Scientist: The target is an anti-sigma factor antagonist from Marinactinospora thermotolerans: MHAPCAHDAPLLVPAPVEIDMDVADEFGRHLTEAIAAGPRRVIVDMTRTVFCDSSGISAIMAAFNRIHAGGPLLCLAAPHPRVRRVLTIVGLDLLMPVHADLDEALTG

The starting nanobody is: QVQLQESGGGLVQAGGSLRLSCAASGSISGGYVVTWYRQAPGKQREWVATMLPLGLVEYASSVEGRFTLSRDNAKNTVYLQMNSLKPEDTAVYYCNLVGRGENYWGQGTQVTVSS

In silico complex, binder last:
Amino acid sequence: MHAPCAHDAPLLVPAPVEIDMDVADEFGRHLTEAIAAGPRRVIVDMTRTVFCDSSGISAIMAAFNRIHAGGPLLCLAAPHPRVRRVLTIVGLDLLMPVHADLDEALTG
Amino acid sequence: QVQLQESGGGLVQAGGSLRLSCAASGSISGGYVVTWYRQAPGKQREWVATMLPLGLVEYASSVEGRFTLSRDNAKNTVYLQMNSLKPEDTAVYYCNLVGRGENYWGQGTQVTVSS
């Protein structure tokens, strides 16, 4: 009957192809802005991301830790298998969900 | 199962230092994210610092440069070294450990910084 307008659509934040020192600050700012916009969920769309170093991990980590109680759920979607392995090795997947594909992230 | 107990809190004058400990009843080597939070009366719980299992650490801007998070796996203990303390640091401090399928909280330790 009704589209669930009461469901806030998740806010997608596209991640860079390579999340490194050159772009981590800008990417972190985009995450912070998305969180501040107040959606129920923020999805980092990593479908095009093939590289993420410690600068990228730190940017994501900082954005996550600044979310107050009652703030958005933050998750990562569709990282390249090499990137997913890095996220798992460093333990970032212990802080937030990492979904295998964007469809899983969108359905929550 | 791991149980956590914080200690090291107390009353200190502004500019002083305290070291908080979070002792785990079991091994914490490899695989836990360590986080410290604090909560002052009437305020929301505030994130202080987080360490990923491999040692990458992030601090809240309000404490960066003054606080140092560390882990001693041989003693199954996490430490928060707090230097240059300010009255604004007054709160109950909680440690939190997150592993795969595991989430542990301590009971908290009071830190009071007088001016």

How does it sit?

Colleague: Against a mostly helical patch. Numbering each chain sequentially, the binder's CDR2 covers target I57, M61 and I89 to G91, while its V33 and R100 reach target L94. All structures and outcomes here are computed, and none is confirmed by experiment.

Scientist: What about T to D at position 50, P to I at 53 and G to S at 99? T50 contacts target M61 and hydrogen-bonds to N65, P53 meets G91, and G99 grazes L94.

Colleague: That mutant is predicted to bind far worse, with no reliable pose. A charge beside greasy M61 may be costly, but the substitutions cannot be separated.

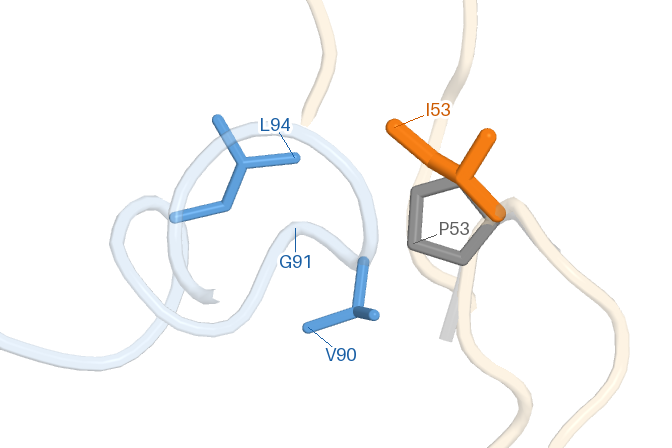
P to I at 53, overlaid on the earlier pose near target V90, G91 and L94, with old side chains gray, new ones orange and the target blue. Only one of the repeated predictions is pictured each time, with dashes for its possible hydrogen bonds; the text goes by what most predictions agree on, which may be fewer bonds.

Scientist: And P to F at position 53, L to W at 54 and L to Y at 56? They touch target G91, I89, and I57 with M61, respectively.

Colleague: Predicted binding is much worse, and placement is uncertain. Three aromatic side chains may overcrowd CDR2.

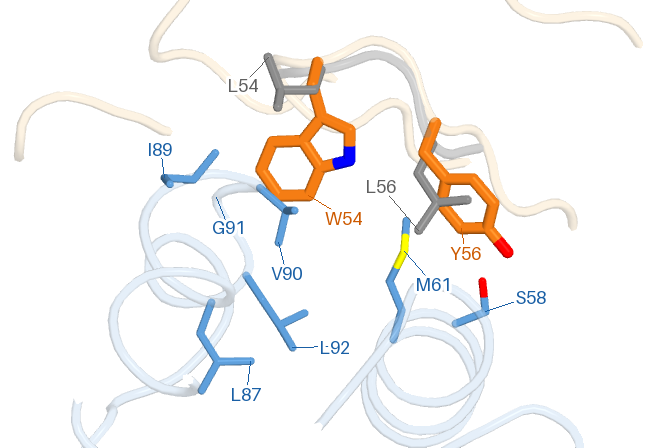
L to W at 54 and L to Y at 56, overlaid on the earlier pose near target M61, I89 and V90.

Scientist: G to R at position 31, in CDR1? The glycine only brushes target L94.

Colleague: This is predicted to bind better and becomes the baseline. R31 hydrogen-bonds to the backbone of target T88, probably adding an anchor beyond glycine's reach.

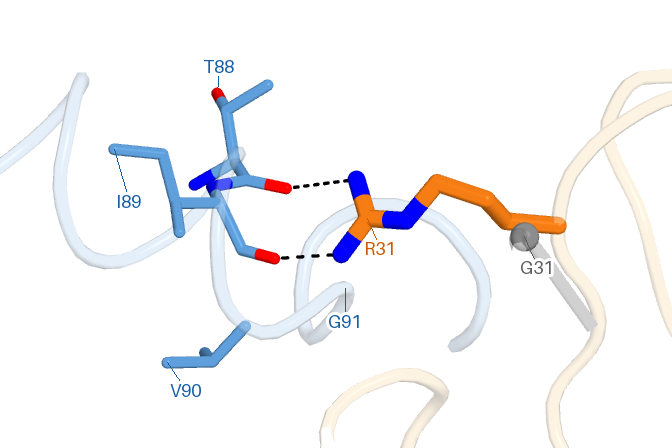
G to R at 31, beside target T88 to G91.

Scientist: L to F at position 52, V to H at 57 and R to K at 100? L52 rests against target M61 and V90, V57 skims M61, and R100 touches L94 and forms a salt bridge with D93.

Colleague: The mutant is predicted to bind far worse. F52 reaches additional target residues, but K100 lacks the salt bridge, binder T50 loses its hydrogen bond, and binder L56 leaves target I57 and M61. The ring may be displacing its neighbours.

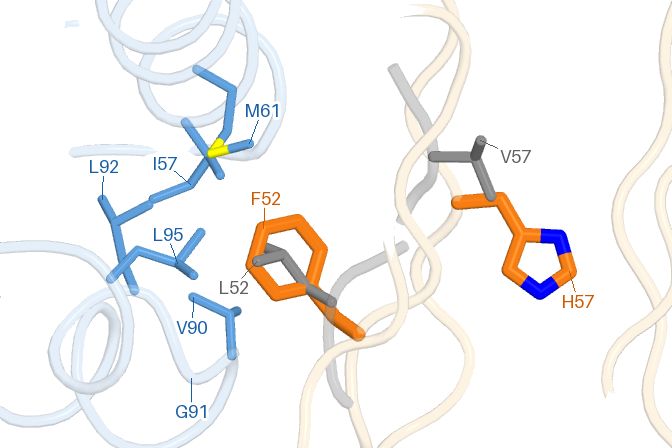
L to F at 52 and V to H at 57, near target M61, V90 and L95.

Scientist: P to M at position 53, V to P at 57 and G to Q at 99? The old residues meet target G91 and just reach M61 and L94, respectively.

Colleague: Together they are predicted to bind better, and all carry forward. M53 lies against target V90 and G91, with a backbone-to-backbone hydrogen bond to V90. Proline has no backbone NH, so replacing it may enable that bond, though no substitution is isolated. P57 and Q99 make no lasting contact. Binder V33 gains target G91, V98 gains L94, L56 trades I57 and M61 for V90, and T50 loses its hydrogen bond.

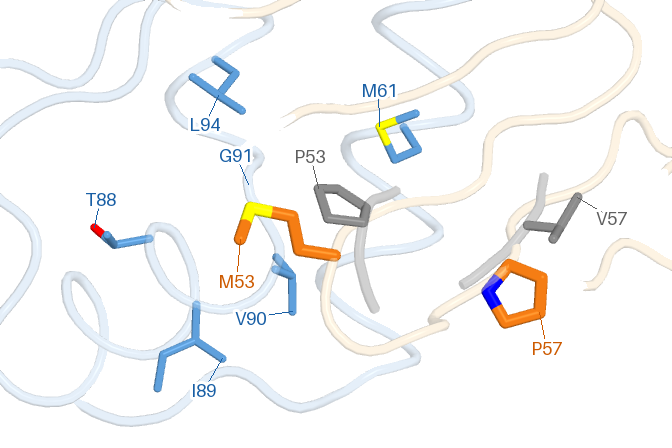
P to M at 53 and V to P at 57, near target M61, V90 and G91.

Scientist: L to G at position 52, which touches target M61 and V90?

Colleague: It is predicted to bind much worse, without a dependable pose. Removing the side chain probably leaves a hydrophobic cavity.

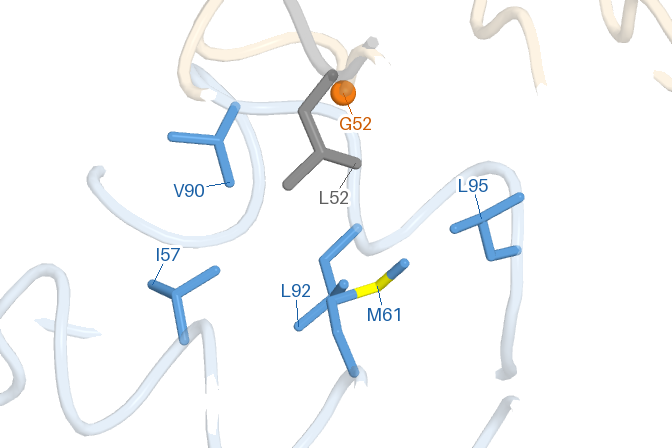
L to G at 52, overlaid on the earlier pose near target M61 and V90.

Scientist: Y to G at position 32, M to L at 53 and L to A at 56? Y32 grazes target L94, M53 holds V90 and G91, and L56 touches V90.

Colleague: Far worse binding is predicted, with no settled arrangement. Lost packing and a looser CDR1 could both contribute.

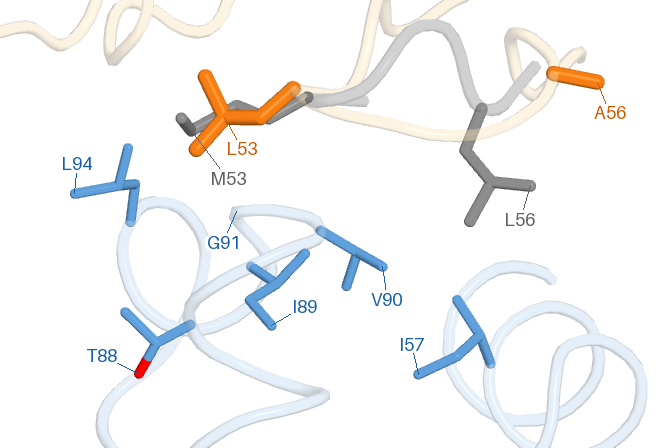
M to L at 53 and L to A at 56, near target I57, V90 and G91.

Scientist: L to Q at position 56 alone, where leucine meets target V90?

Colleague: That is predicted to bind worse. Q56 keeps no steady contact, suggesting that a polar amide suits this nonpolar spot poorly.

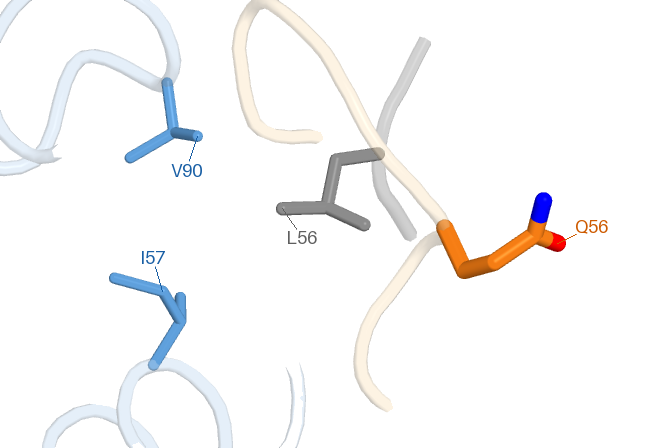
L to Q at 56, near target I57 and V90.

Scientist: L to Y at position 52, against target M61 and V90?

Colleague: The mutant is predicted to bind far worse and cannot be placed reliably. Tyrosine is probably too bulky here.

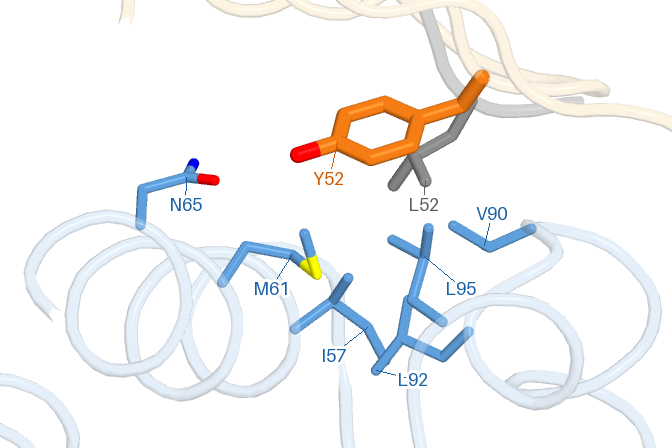
L to Y at 52, near target M61, V90 and L95.

Scientist: R to K at position 31, L to T at 54 and R to Y at 100? In this baseline, R31 bonds to target T88, forms a salt bridge with D93 and touches L94. L54 meets I89, and R100 only skims L94.

Colleague: Binding is predicted to be much worse, with the pose unresolved. Lysine keeps the charge but may miss arginine's hydrogen-bond geometry, and threonine offers I89 less nonpolar surface. The cause remains open.

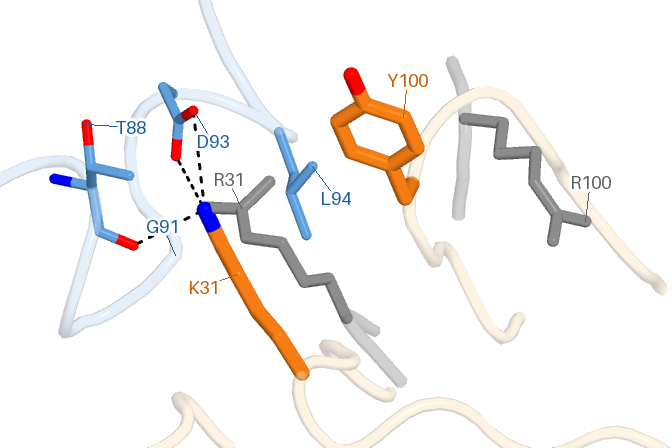
R to K at 31 and R to Y at 100, near target T88, D93 and L94.

Scientist: R to Y at position 31, Y to F at 32 and R to K at 100? R31 engages target T88, D93 and L94, and the others brush L94.

Colleague: This is predicted to bind far worse. Y31 hydrogen-bonds to both T88 and D93, but the salt bridge disappears and binder M53 loses target G91. Charge may matter, though the contacts hardly explain so large a drop.

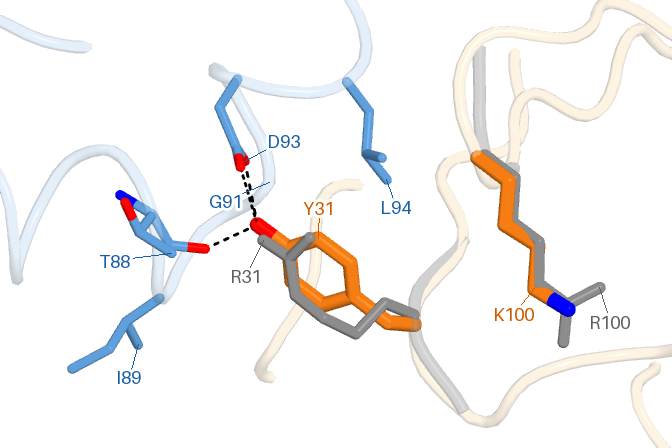
R to Y at 31 and R to K at 100, near target T88, D93 and L94.

Scientist: V to A at position 33, T to S at 50 and L to M at 56? V33 touches target G91, L94 and L95, T50 meets M61, and L56 meets V90.

Colleague: The prediction is for much worse binding, with no trustworthy pose. Trimming two side chains may leave gaps.

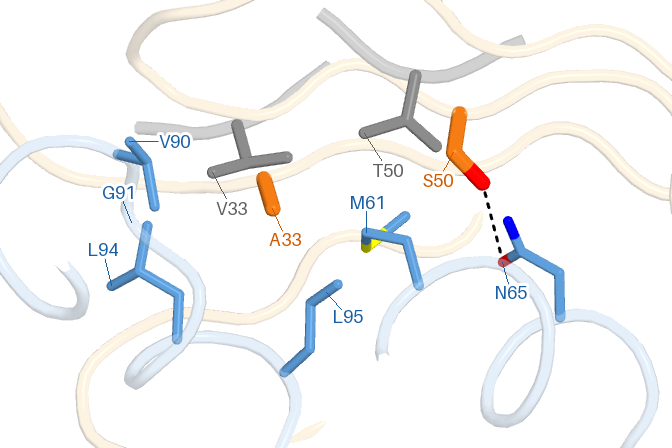
V to A at 33 and T to S at 50, near target M61, L94 and L95.

Scientist: L to P at position 52, the contact with target M61 and V90?

Colleague: It is predicted to bind far worse, and no clear pose emerges. Proline likely shortens the reach and distorts the loop.

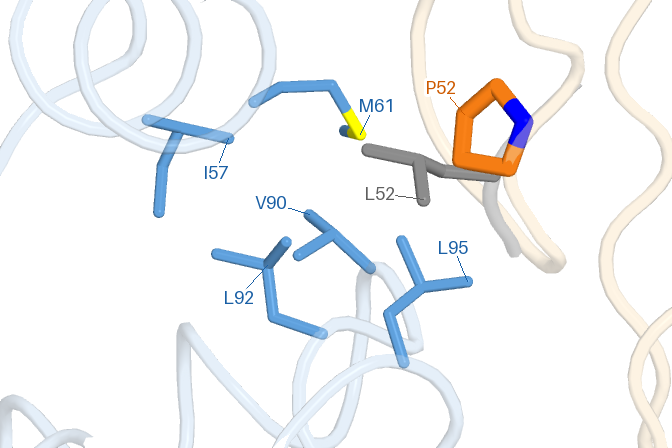
L to P at 52, near target M61 and V90.

Scientist: Y to Q at position 32, E to V at 58 and R to P at 100? Y32 and R100 graze target L94, while E58 hydrogen-bonds to target S58 and contacts it and M61.

Colleague: This mutant is predicted to bind far better and becomes the baseline. V58 keeps both contacts without the hydrogen bond, P100 settles against L94, and Q32 stays peripheral. Binder M53 gains target I89, and binder L56 regains target I57. Replacing two charges beside hydrophobic residues plausibly lowers the cost of shedding water, but the credit belongs to the set.

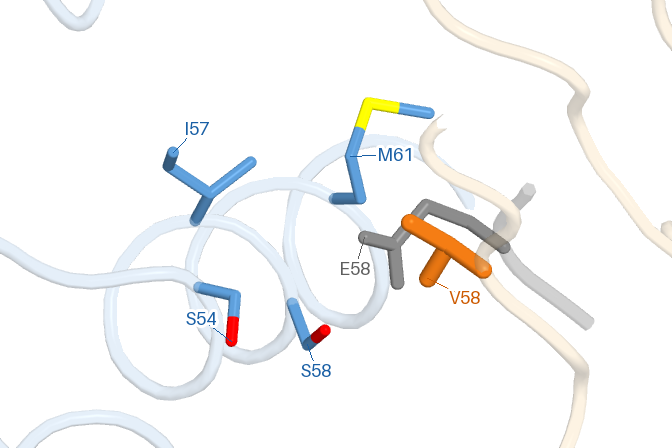
E to V at 58, near target S54, I57, S58 and M61.

Scientist: R to W at position 31, V to W at 33 and M to R at 53? R31 holds target T88, D93 and L94, V33 meets G91, L94 and L95, and M53 spans I89 to G91.

Colleague: Predicted binding is far worse, with no convincing placement. Added bulk and relocated charge are both suspects.

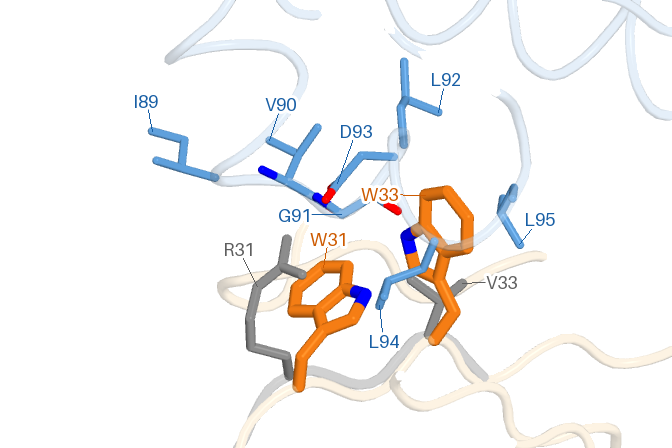
R to W at 31 and V to W at 33, overlaid on the earlier pose near target G91, D93 and L94.

Scientist: L to D at position 52, beside target M61 and V90?

Colleague: That is predicted to bind much worse, without a reliable pose. Burying a carboxylate among nonpolar residues is probably expensive.

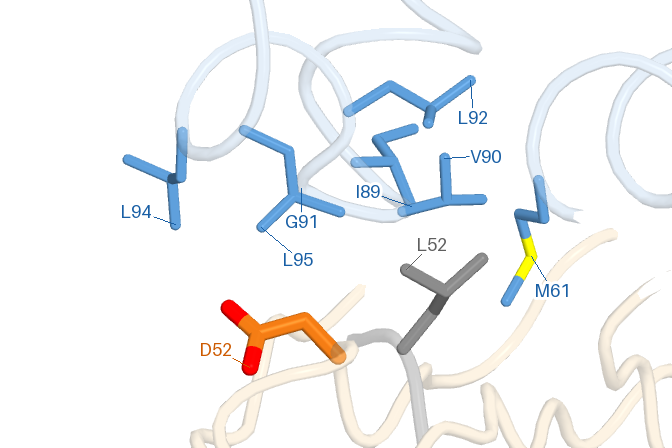
L to D at 52, near target M61, V90 and L92.

Scientist: V to W at position 33 alone, where valine contacts target G91, L94 and L95?

Colleague: It is predicted to bind far worse, and its position is uncertain. The space probably cannot accommodate tryptophan.

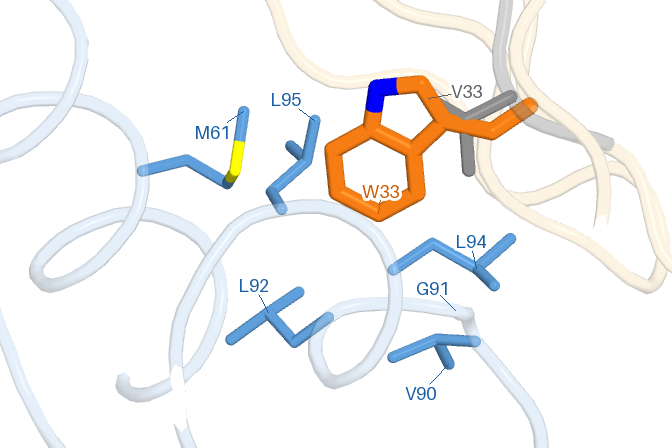
V to W at 33, near target G91, L94 and L95.

Scientist: Which design comes out best?

Colleague: The one carrying R31, Q32, M53, P57, V58, Q99 and P100. It has a confidently modelled interface and is predicted to bind far better than the start: QVQLQESGGGLVQAGGSLRLSCAASGSISGRQVVTWYRQAPGKQREWVATMLMLGLPVYASSVEGRFTLSRDNAKNTVYLQMNSLKPEDTAVYYCNLVQPGENYWGQGTQVTVSS

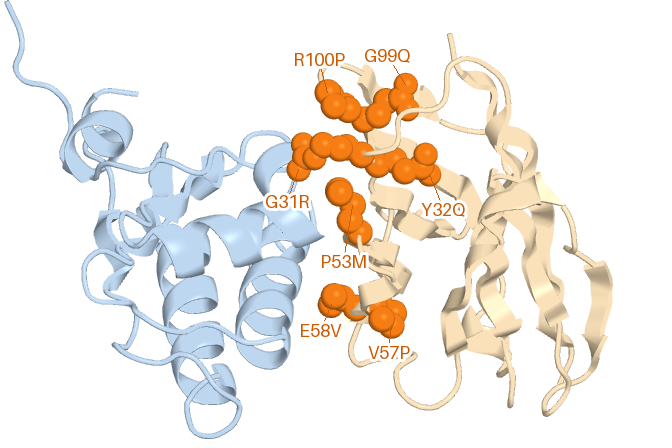
The final complex, with the target pale blue, the binder pale orange and the changed side chains as orange spheres.

Scientist: What does this target want from a binder?

Colleague: The predictions favor closely fitted hydrophobic side chains with a polar anchor. On the binder, keep leucine at 52 against target M61 and V90, valine at 33 against G91, L94 and L95, and leucine at 56 against I57 and V90. Arginine at 31 suits the target's T88 backbone and D93. Binder M53, V58 and P100 are favored too, though only within combinations, while W47, T50, L54 and V98 complete the surface. Avoid large rings at 33 and 52, glycine, proline or aspartate at 52, and glutamine at 56.